Our starting design is a nanobody of 113 residues, and its target is a bacterial DUF4352 domain-containing protein.

Target sequence: MRAAVTGGLFTVDLRYRNPTKDGVSVSIPVDHVSVIDDATARRYGAVKDQTGQFMAAPLENSVKADRVHAYVSPDKTQIFWFKFPAPPPGAQTVSIMLPDVAPFDGVRVQR

Starting nanobody: DVQLQASGGGSVQAGGSLRLSCVASQNIDRFDTMGWYRQVPGSQRERVALIFYDIPFYAGSVEGRFTISRDNAKNSIYLQMNNLKPEDSAVYYCRAYDSDFYWGQGTQVTVSS

Every structure here is a prediction, and every change in binding is a computer model's judgement of that structure, with nothing measured. Residues are numbered sequentially along each chain, without an antibody numbering scheme.

The nanobody sits across a set of target strands and the loop beside them. On one strand, the target's Trp81 is surrounded by the binder's Thr33 from CDR1, Leu50, Phe52 and Phe57 from CDR2, and Tyr97 from CDR3. Nearby, the binder's Asp32 forms a salt bridge with the target's Lys83, while the tip of CDR3 meets the target at Gly7 and Gly8. The framework takes part too: its Tyr37, Arg47 and Trp103 hydrogen-bond to the target loop that runs from Asp49 to Leu59.

## Phe57Arg

Our first mutant is Phe57Arg, in CDR2, and predicted affinity falls sharply. The phenylalanine lies against the target's Ala57, Pro58 and Trp81, a largely nonpolar patch. With arginine, the model cannot place the nanobody reliably, so we have no new contacts to read. A charged group is probably a poor substitute for a flat ring on this surface.

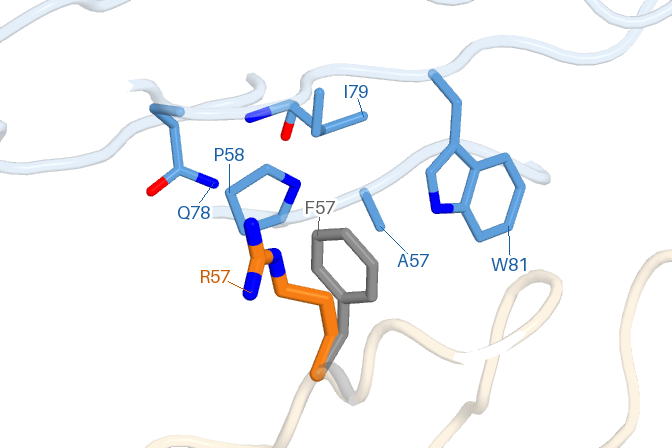
Phe57Arg, laid onto the earlier pose near the target's Ala57, Pro58 and Trp81, with the old side chain gray, the new one orange and target residues blue. Each close-up shows one of several predicted models, with close polar atoms joined by dashes; a bond that most other predictions lack is treated as absent in the text.

## Ser99Pro

With Ser99Pro, in CDR3, predicted affinity decreases. The serine touches the target's Gly8 and makes a backbone-to-backbone hydrogen bond with Gly7. Proline rests against Gly8 and Leu9, but that bond is gone. The binder's Asp98 also loses the target's Gly7, and its Phe101 loses the target's Met55. Proline has no backbone NH and restricts the chain's shape, which may unsettle this stretch of CDR3.

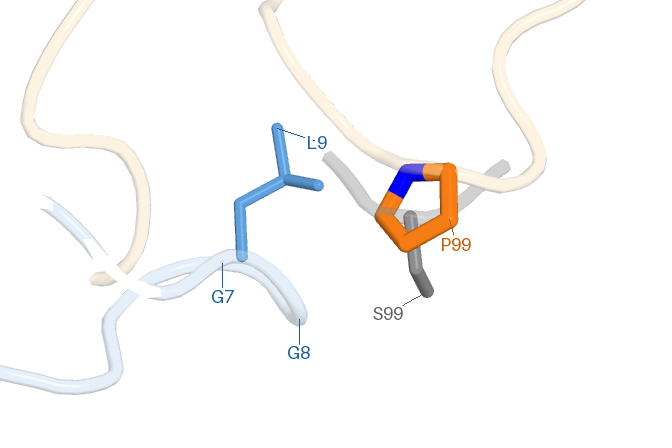
Ser99Pro beside the target's Gly7, Gly8 and Leu9.

## Tyr53Ile

Tyr53Ile, in CDR2, brings a large fall in predicted affinity. The tyrosine lies against the target's Arg2, on a strand, whereas the isoleucine mutant has no dependable binding position. An aromatic face can interact favorably with arginine's flat, charged end, and a short, branched side chain presumably cannot replace it.

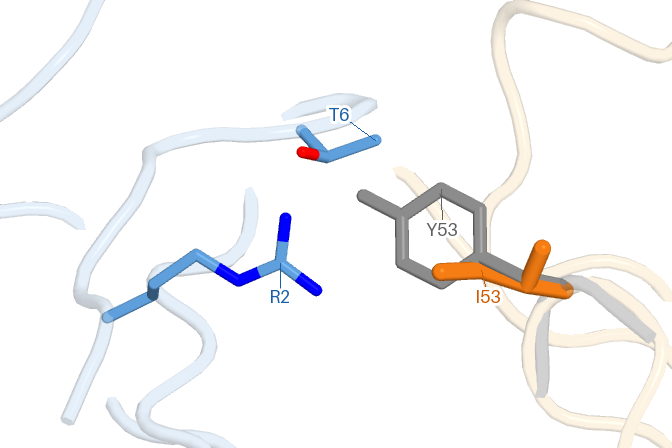
Tyr53Ile with the target's Arg2 and Thr6.

## Arg95Tyr

Next comes Arg95Tyr, at the base of CDR3, and predicted affinity falls steeply. The arginine sits against the target's Asp49, putting a positive charge by an acidic loop residue. Tyrosine removes that charge, and the modelled complex becomes uncertain. The lost pairing may matter in this design, though we cannot tell what the tyrosine itself does.

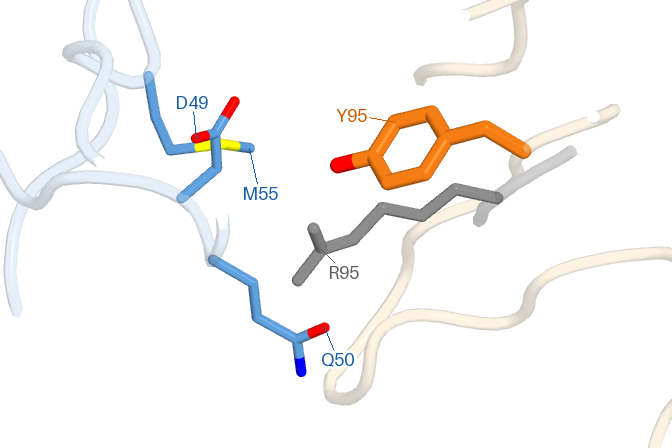
Arg95Tyr near the target's Asp49, Gln50 and Met55.

## Tyr53Gln

Predicted affinity decreases greatly with Tyr53Gln. Glutamine could in principle hydrogen-bond to the target's Arg2, which the tyrosine touches, yet no convincing complex emerges. A nonpolar and a polar replacement have now fared alike, suggesting that the ring itself matters.

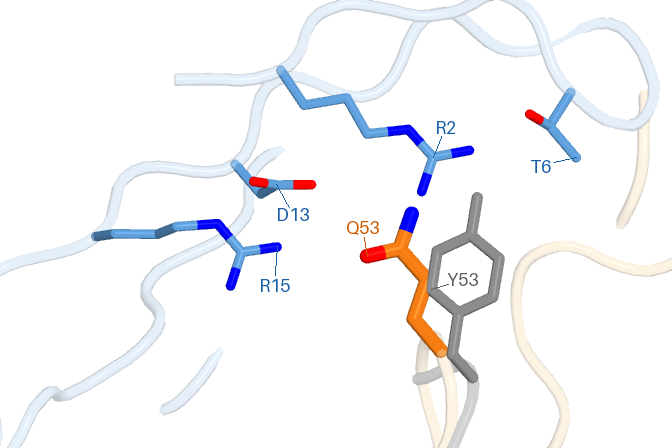
Tyr53Gln, laid onto the earlier pose among the target's Arg2, Thr6, Asp13 and Arg15.

## Asp32Asn

In CDR1 we have Asp32Asn, and predicted affinity falls a long way. The aspartate touches the target's Thr6, hydrogen-bonds to Thr11 and forms the salt bridge with Lys83. Asparagine is almost the same size and shape but neutral, and with it the model finds no trustworthy arrangement. That points to the negative charge as the important feature.

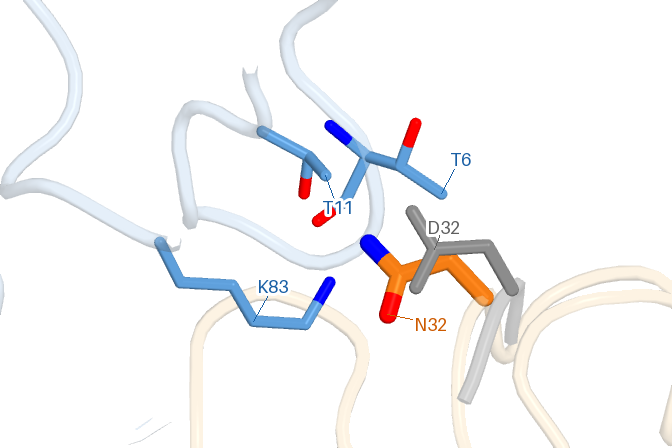
Asp32Asn, laid onto the earlier pose by the target's Thr6, Thr11 and Lys83.

## Phe57Leu

Phe57Leu causes a large decrease in predicted affinity. Leucine keeps the position hydrophobic, but the phenylalanine's fit against the target's Ala57, Pro58 and Trp81 gives way to an uncertain placement. Arginine's charge is therefore unlikely to be the whole story: this patch seems to need a broad, flat side chain.

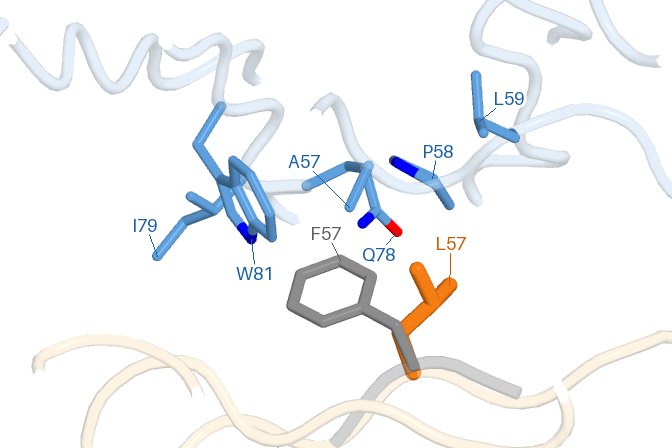
Phe57Leu with the target's Ala57, Pro58, Leu59 and Trp81.

## Tyr97Met

With Tyr97Met, in CDR3, predicted affinity rises. Methionine touches the same target residues as tyrosine: Met55, Trp81 and Lys83. Elsewhere, the binder's Ile55 gains contact with the target's Ile79, while its Arg47 loses the target's Leu59. The contacts alone do not explain the rise, but a nonpolar side chain without a hydroxyl may suit this mostly greasy spot. We carry Met97 forward in the best design so far.

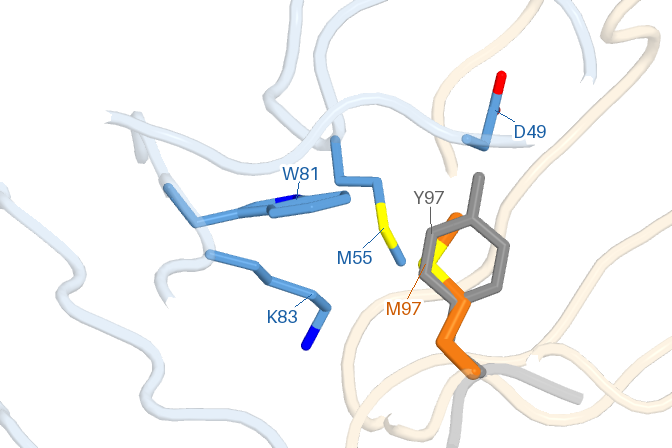
Tyr97Met among the target's Met55, Trp81 and Lys83.

## Asp98Ser

One residue along, Asp98Ser leaves predicted affinity essentially unchanged. Serine touches the target's Gly7 just as aspartate does. Glycine offers no charged partner, so this acid, unlike the binder's Asp32, appears dispensable. With nothing gained, Asp98 stays.

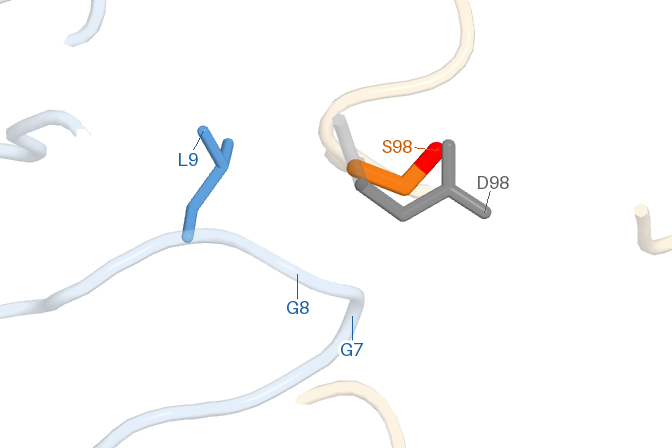
Asp98Ser beside the target's Gly7, Gly8 and Leu9.

## Phe57Arg with Met97 in place

Phe57Arg is now made in the Met97 design, and predicted affinity falls sharply. Once more the ring's contacts with the target's Ala57, Pro58 and Trp81 are traded for a complex the model cannot settle. The gain at the binder's position 97 does not compensate.

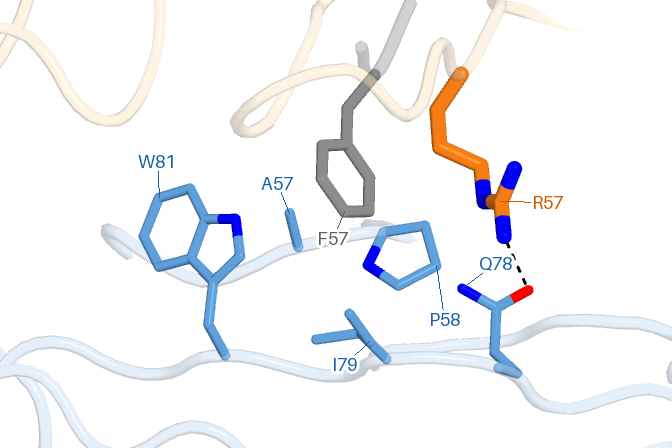
Phe57Arg near the target's Ala57, Pro58, Ile79 and Trp81.

## Thr33Val

Back in CDR1, Thr33Val increases predicted affinity. Threonine touches the target's Trp81 and Lys83 and hydrogen-bonds to the lysine. Valine, with a methyl in place of the hydroxyl, keeps the contacts and gives up the bond. Elsewhere, the binder's Phe57 reaches the target's Ile79, and the binder's Arg47 regains the target's Leu59 while losing a salt bridge it has been making with Asp49.

A nonpolar surface against tryptophan and the lysine's carbon chain is plausibly worth more here than the hydrogen bond. Val33 joins Met97 in the best design so far.

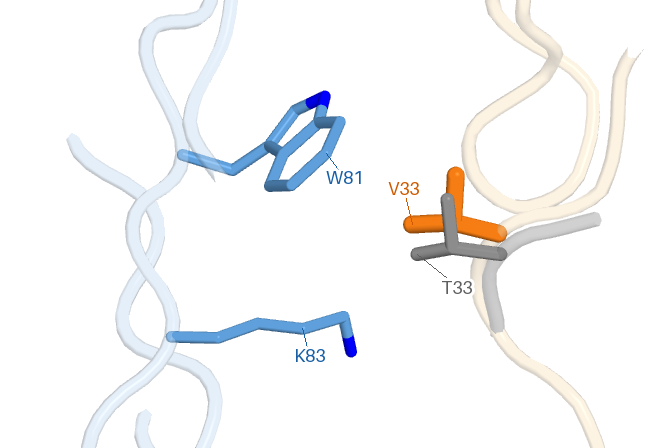
Thr33Val against the target's Trp81 and Lys83.

## Met97Phe

Predicted affinity holds about steady with Met97Phe. The ring meets the target's Met55, Trp81 and Lys83 as methionine does, although the binder's Val33 loses touch with that lysine. So there is room for an aromatic ring, and either nonpolar side chain seems to serve. We keep methionine.

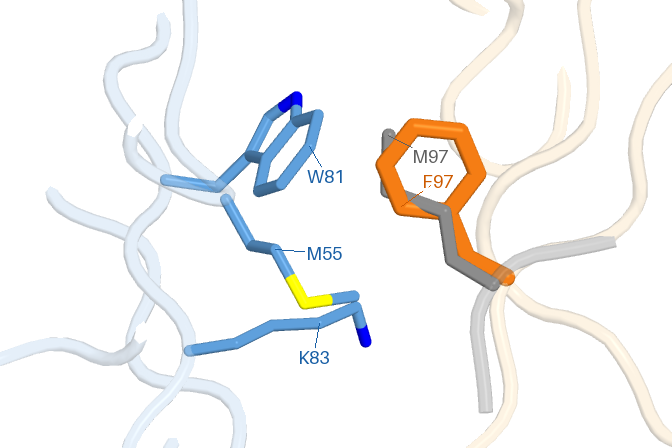
Met97Phe among the target's Met55, Trp81 and Lys83.

## Phe101Leu

Late in CDR3, Phe101Leu makes predicted affinity fall. In the best design so far, the phenylalanine rests against the target's Gln50 and hydrogen-bonds to it through its own backbone. Leucine keeps the contact but not the bond. Since a backbone bond is lost, the ring may help hold the main chain in position beside this target loop.

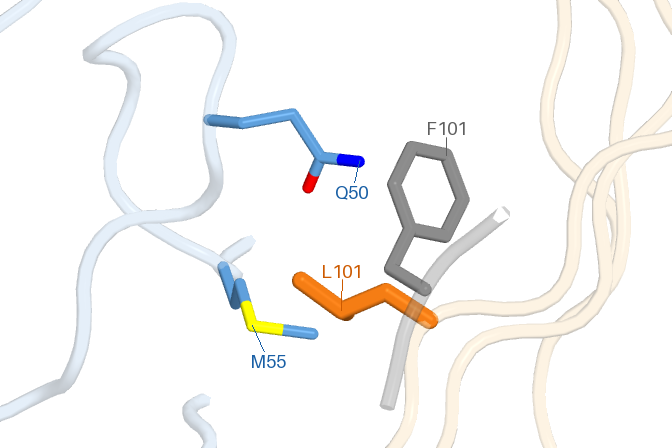
Phe101Leu near the target's Gln50 and Met55.

## Phe57Tyr

Phe57Tyr adds only a hydroxyl, and predicted affinity decreases. The ring still meets the target's Ala57, Pro58 and Trp81, but its nonpolar contact with Ile79 becomes a hydrogen bond to that residue's backbone. Other contacts shift as well. The binder's Arg47 leaves the target's Leu59 and takes over the salt bridge to Asp49 from the binder's Arg95, while framework Trp103 comes against the target's Gln50.

The new bond apparently does not repay the rearrangement. Keeping the ring does less harm than arginine or leucine, but the patch seems to prefer it wholly nonpolar.

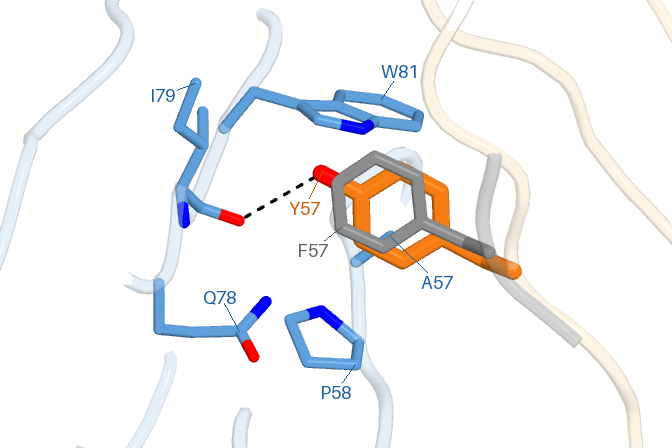
Phe57Tyr with the target's Ala57, Pro58, Ile79 and Trp81.

## Arg95Tyr with Val33 and Met97 in place

We return to Arg95Tyr, and this time predicted affinity hardly moves. The arginine's salt bridge with the target's Asp49 disappears, and tyrosine only grazes Asp49 and Met55. However, the binder's Arg47 picks up a salt bridge to the same aspartate, which may cover the loss. A swap that is very costly in the starting design is thus neutral here, so its effect depends on the surrounding sequence. Arg95 remains.

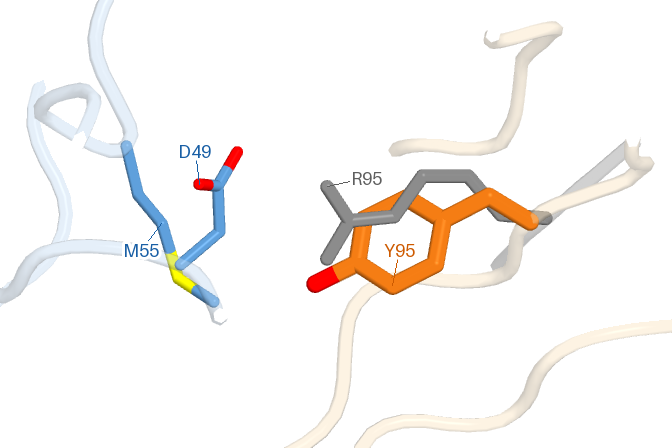
Arg95Tyr near the target's Asp49 and Met55.

## Met97Tyr

Met97Tyr restores the starting residue, and predicted affinity falls. Tyrosine still touches the target's Met55, Trp81 and Lys83, but the binder's Val33 loses that lysine and its Asp98 loses the target's Gly7. Phenylalanine also costs the Val33 contact, with no real penalty, so that loss is an unlikely cause. Comparing the two rings points instead to the hydroxyl.

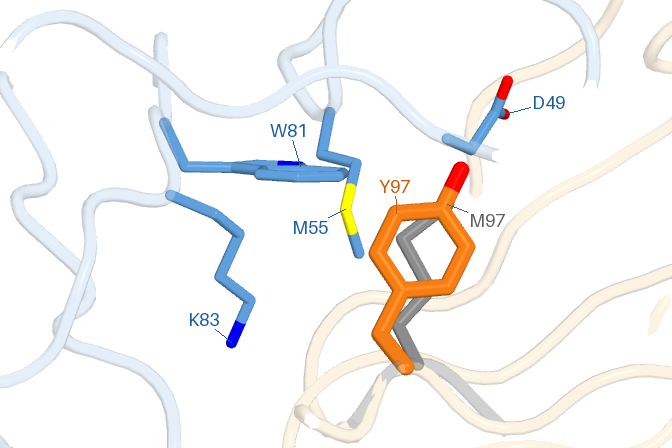
Met97Tyr among the target's Asp49, Met55, Trp81 and Lys83.

## Phe57Leu with Val33 and Met97 in place

When Phe57Leu is made in this design, predicted affinity decreases steeply. The phenylalanine now spans the target's Ala57, Pro58, Ile79 and Trp81, and with leucine there is again no reliable model of the complex. The preference for a ring here persists as the rest of the binder changes.

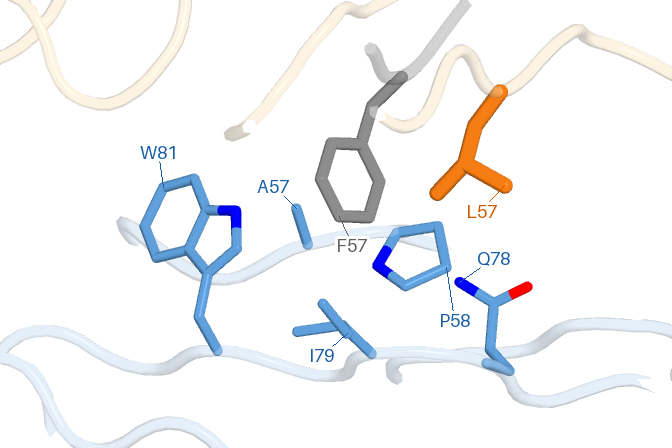
Phe57Leu by the target's Ala57, Pro58, Ile79 and Trp81.

## Phe52Tyr

With Phe52Tyr, in CDR2, predicted affinity increases. Phenylalanine lies across the target's Thr11, Asp13, Ile79 and Trp81. Tyrosine gives up Thr11, keeps the others and adds a hydrogen bond to Asp13. This hydroxyl probably helps because it finds an acidic partner while the ring stays on its nonpolar neighbors. Tyr52 is carried forward with Val33 and Met97.

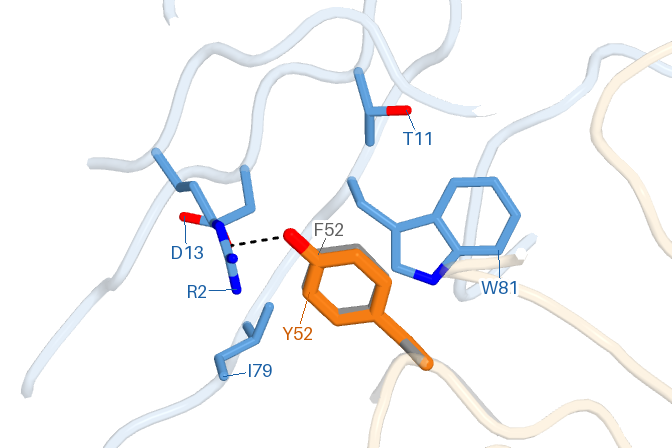
Phe52Tyr with the target's Thr11, Asp13, Ile79 and Trp81.

## Tyr52Met

Tyr52Met produces a large fall in predicted affinity. Methionine has neither the hydroxyl that bonds to the target's Asp13 nor the ring that covers Ile79 and Trp81, and the nanobody's placement becomes doubtful. Phenylalanine manages without a hydroxyl, so the missing ring is likely the larger problem.

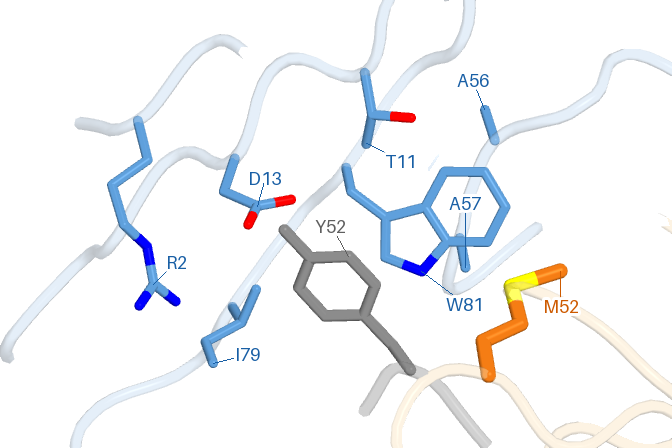
Tyr52Met near the target's Asp13, Ile79 and Trp81.

## The final design

The best design overall is Thr33Val + Phe52Tyr + Tyr97Met. Its predicted affinity is far higher than that of the start, and its interface is modelled with confidence. Each of these swaps raises predicted affinity in its own step, and each sits against the target's Trp81.

Final nanobody: DVQLQASGGGSVQAGGSLRLSCVASQNIDRFDVMGWYRQVPGSQRERVALIYYDIPFYAGSVEGRFTISRDNAKNSIYLQMNNLKPEDSAVYYCRAMDSDFYWGQGTQVTVSS

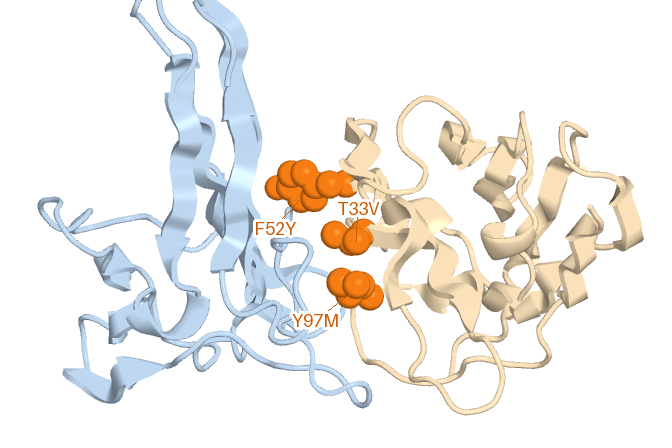
The whole final complex, with the target pale blue, the binder pale orange and the side chains that differ from the start as orange spheres.

So what does this target want from a binder? The predictions favor a largely nonpolar cover over its Trp81 and the neighboring Met55, Pro58 and Ile79. On the binder, that means valine at 33, methionine or phenylalanine at 97, and phenylalanine at 57. Leu50 and Ile55 also contribute contacts, though neither is varied here.

Around that center, the predictions favor polar groups with specific partners. The binder's Asp32 supplies a negative charge for the target's Lys83. Its Tyr52 offers a ring and a hydroxyl for the target's Asp13, and its Tyr53 both lies against and hydrogen-bonds to the target's Arg2 in the final model. Along the target's loop, the binder's Phe101 meets Gln50, its Arg47 bonds to the backbone of Phe54 and Ala56, and an arginine at binder position 95 or 47 pairs with Asp49. Binder position 98 accepts aspartate or serine.

The predictions argue against removing the binder's rings at 52, 53, 57 or 101, neutralizing Asp32, or putting proline at 99. They also ask for care with hydroxyls: one is favored at binder position 52, where the target offers an aspartate, while at 33, 57 and 97 the side chains without one are predicted to bind better.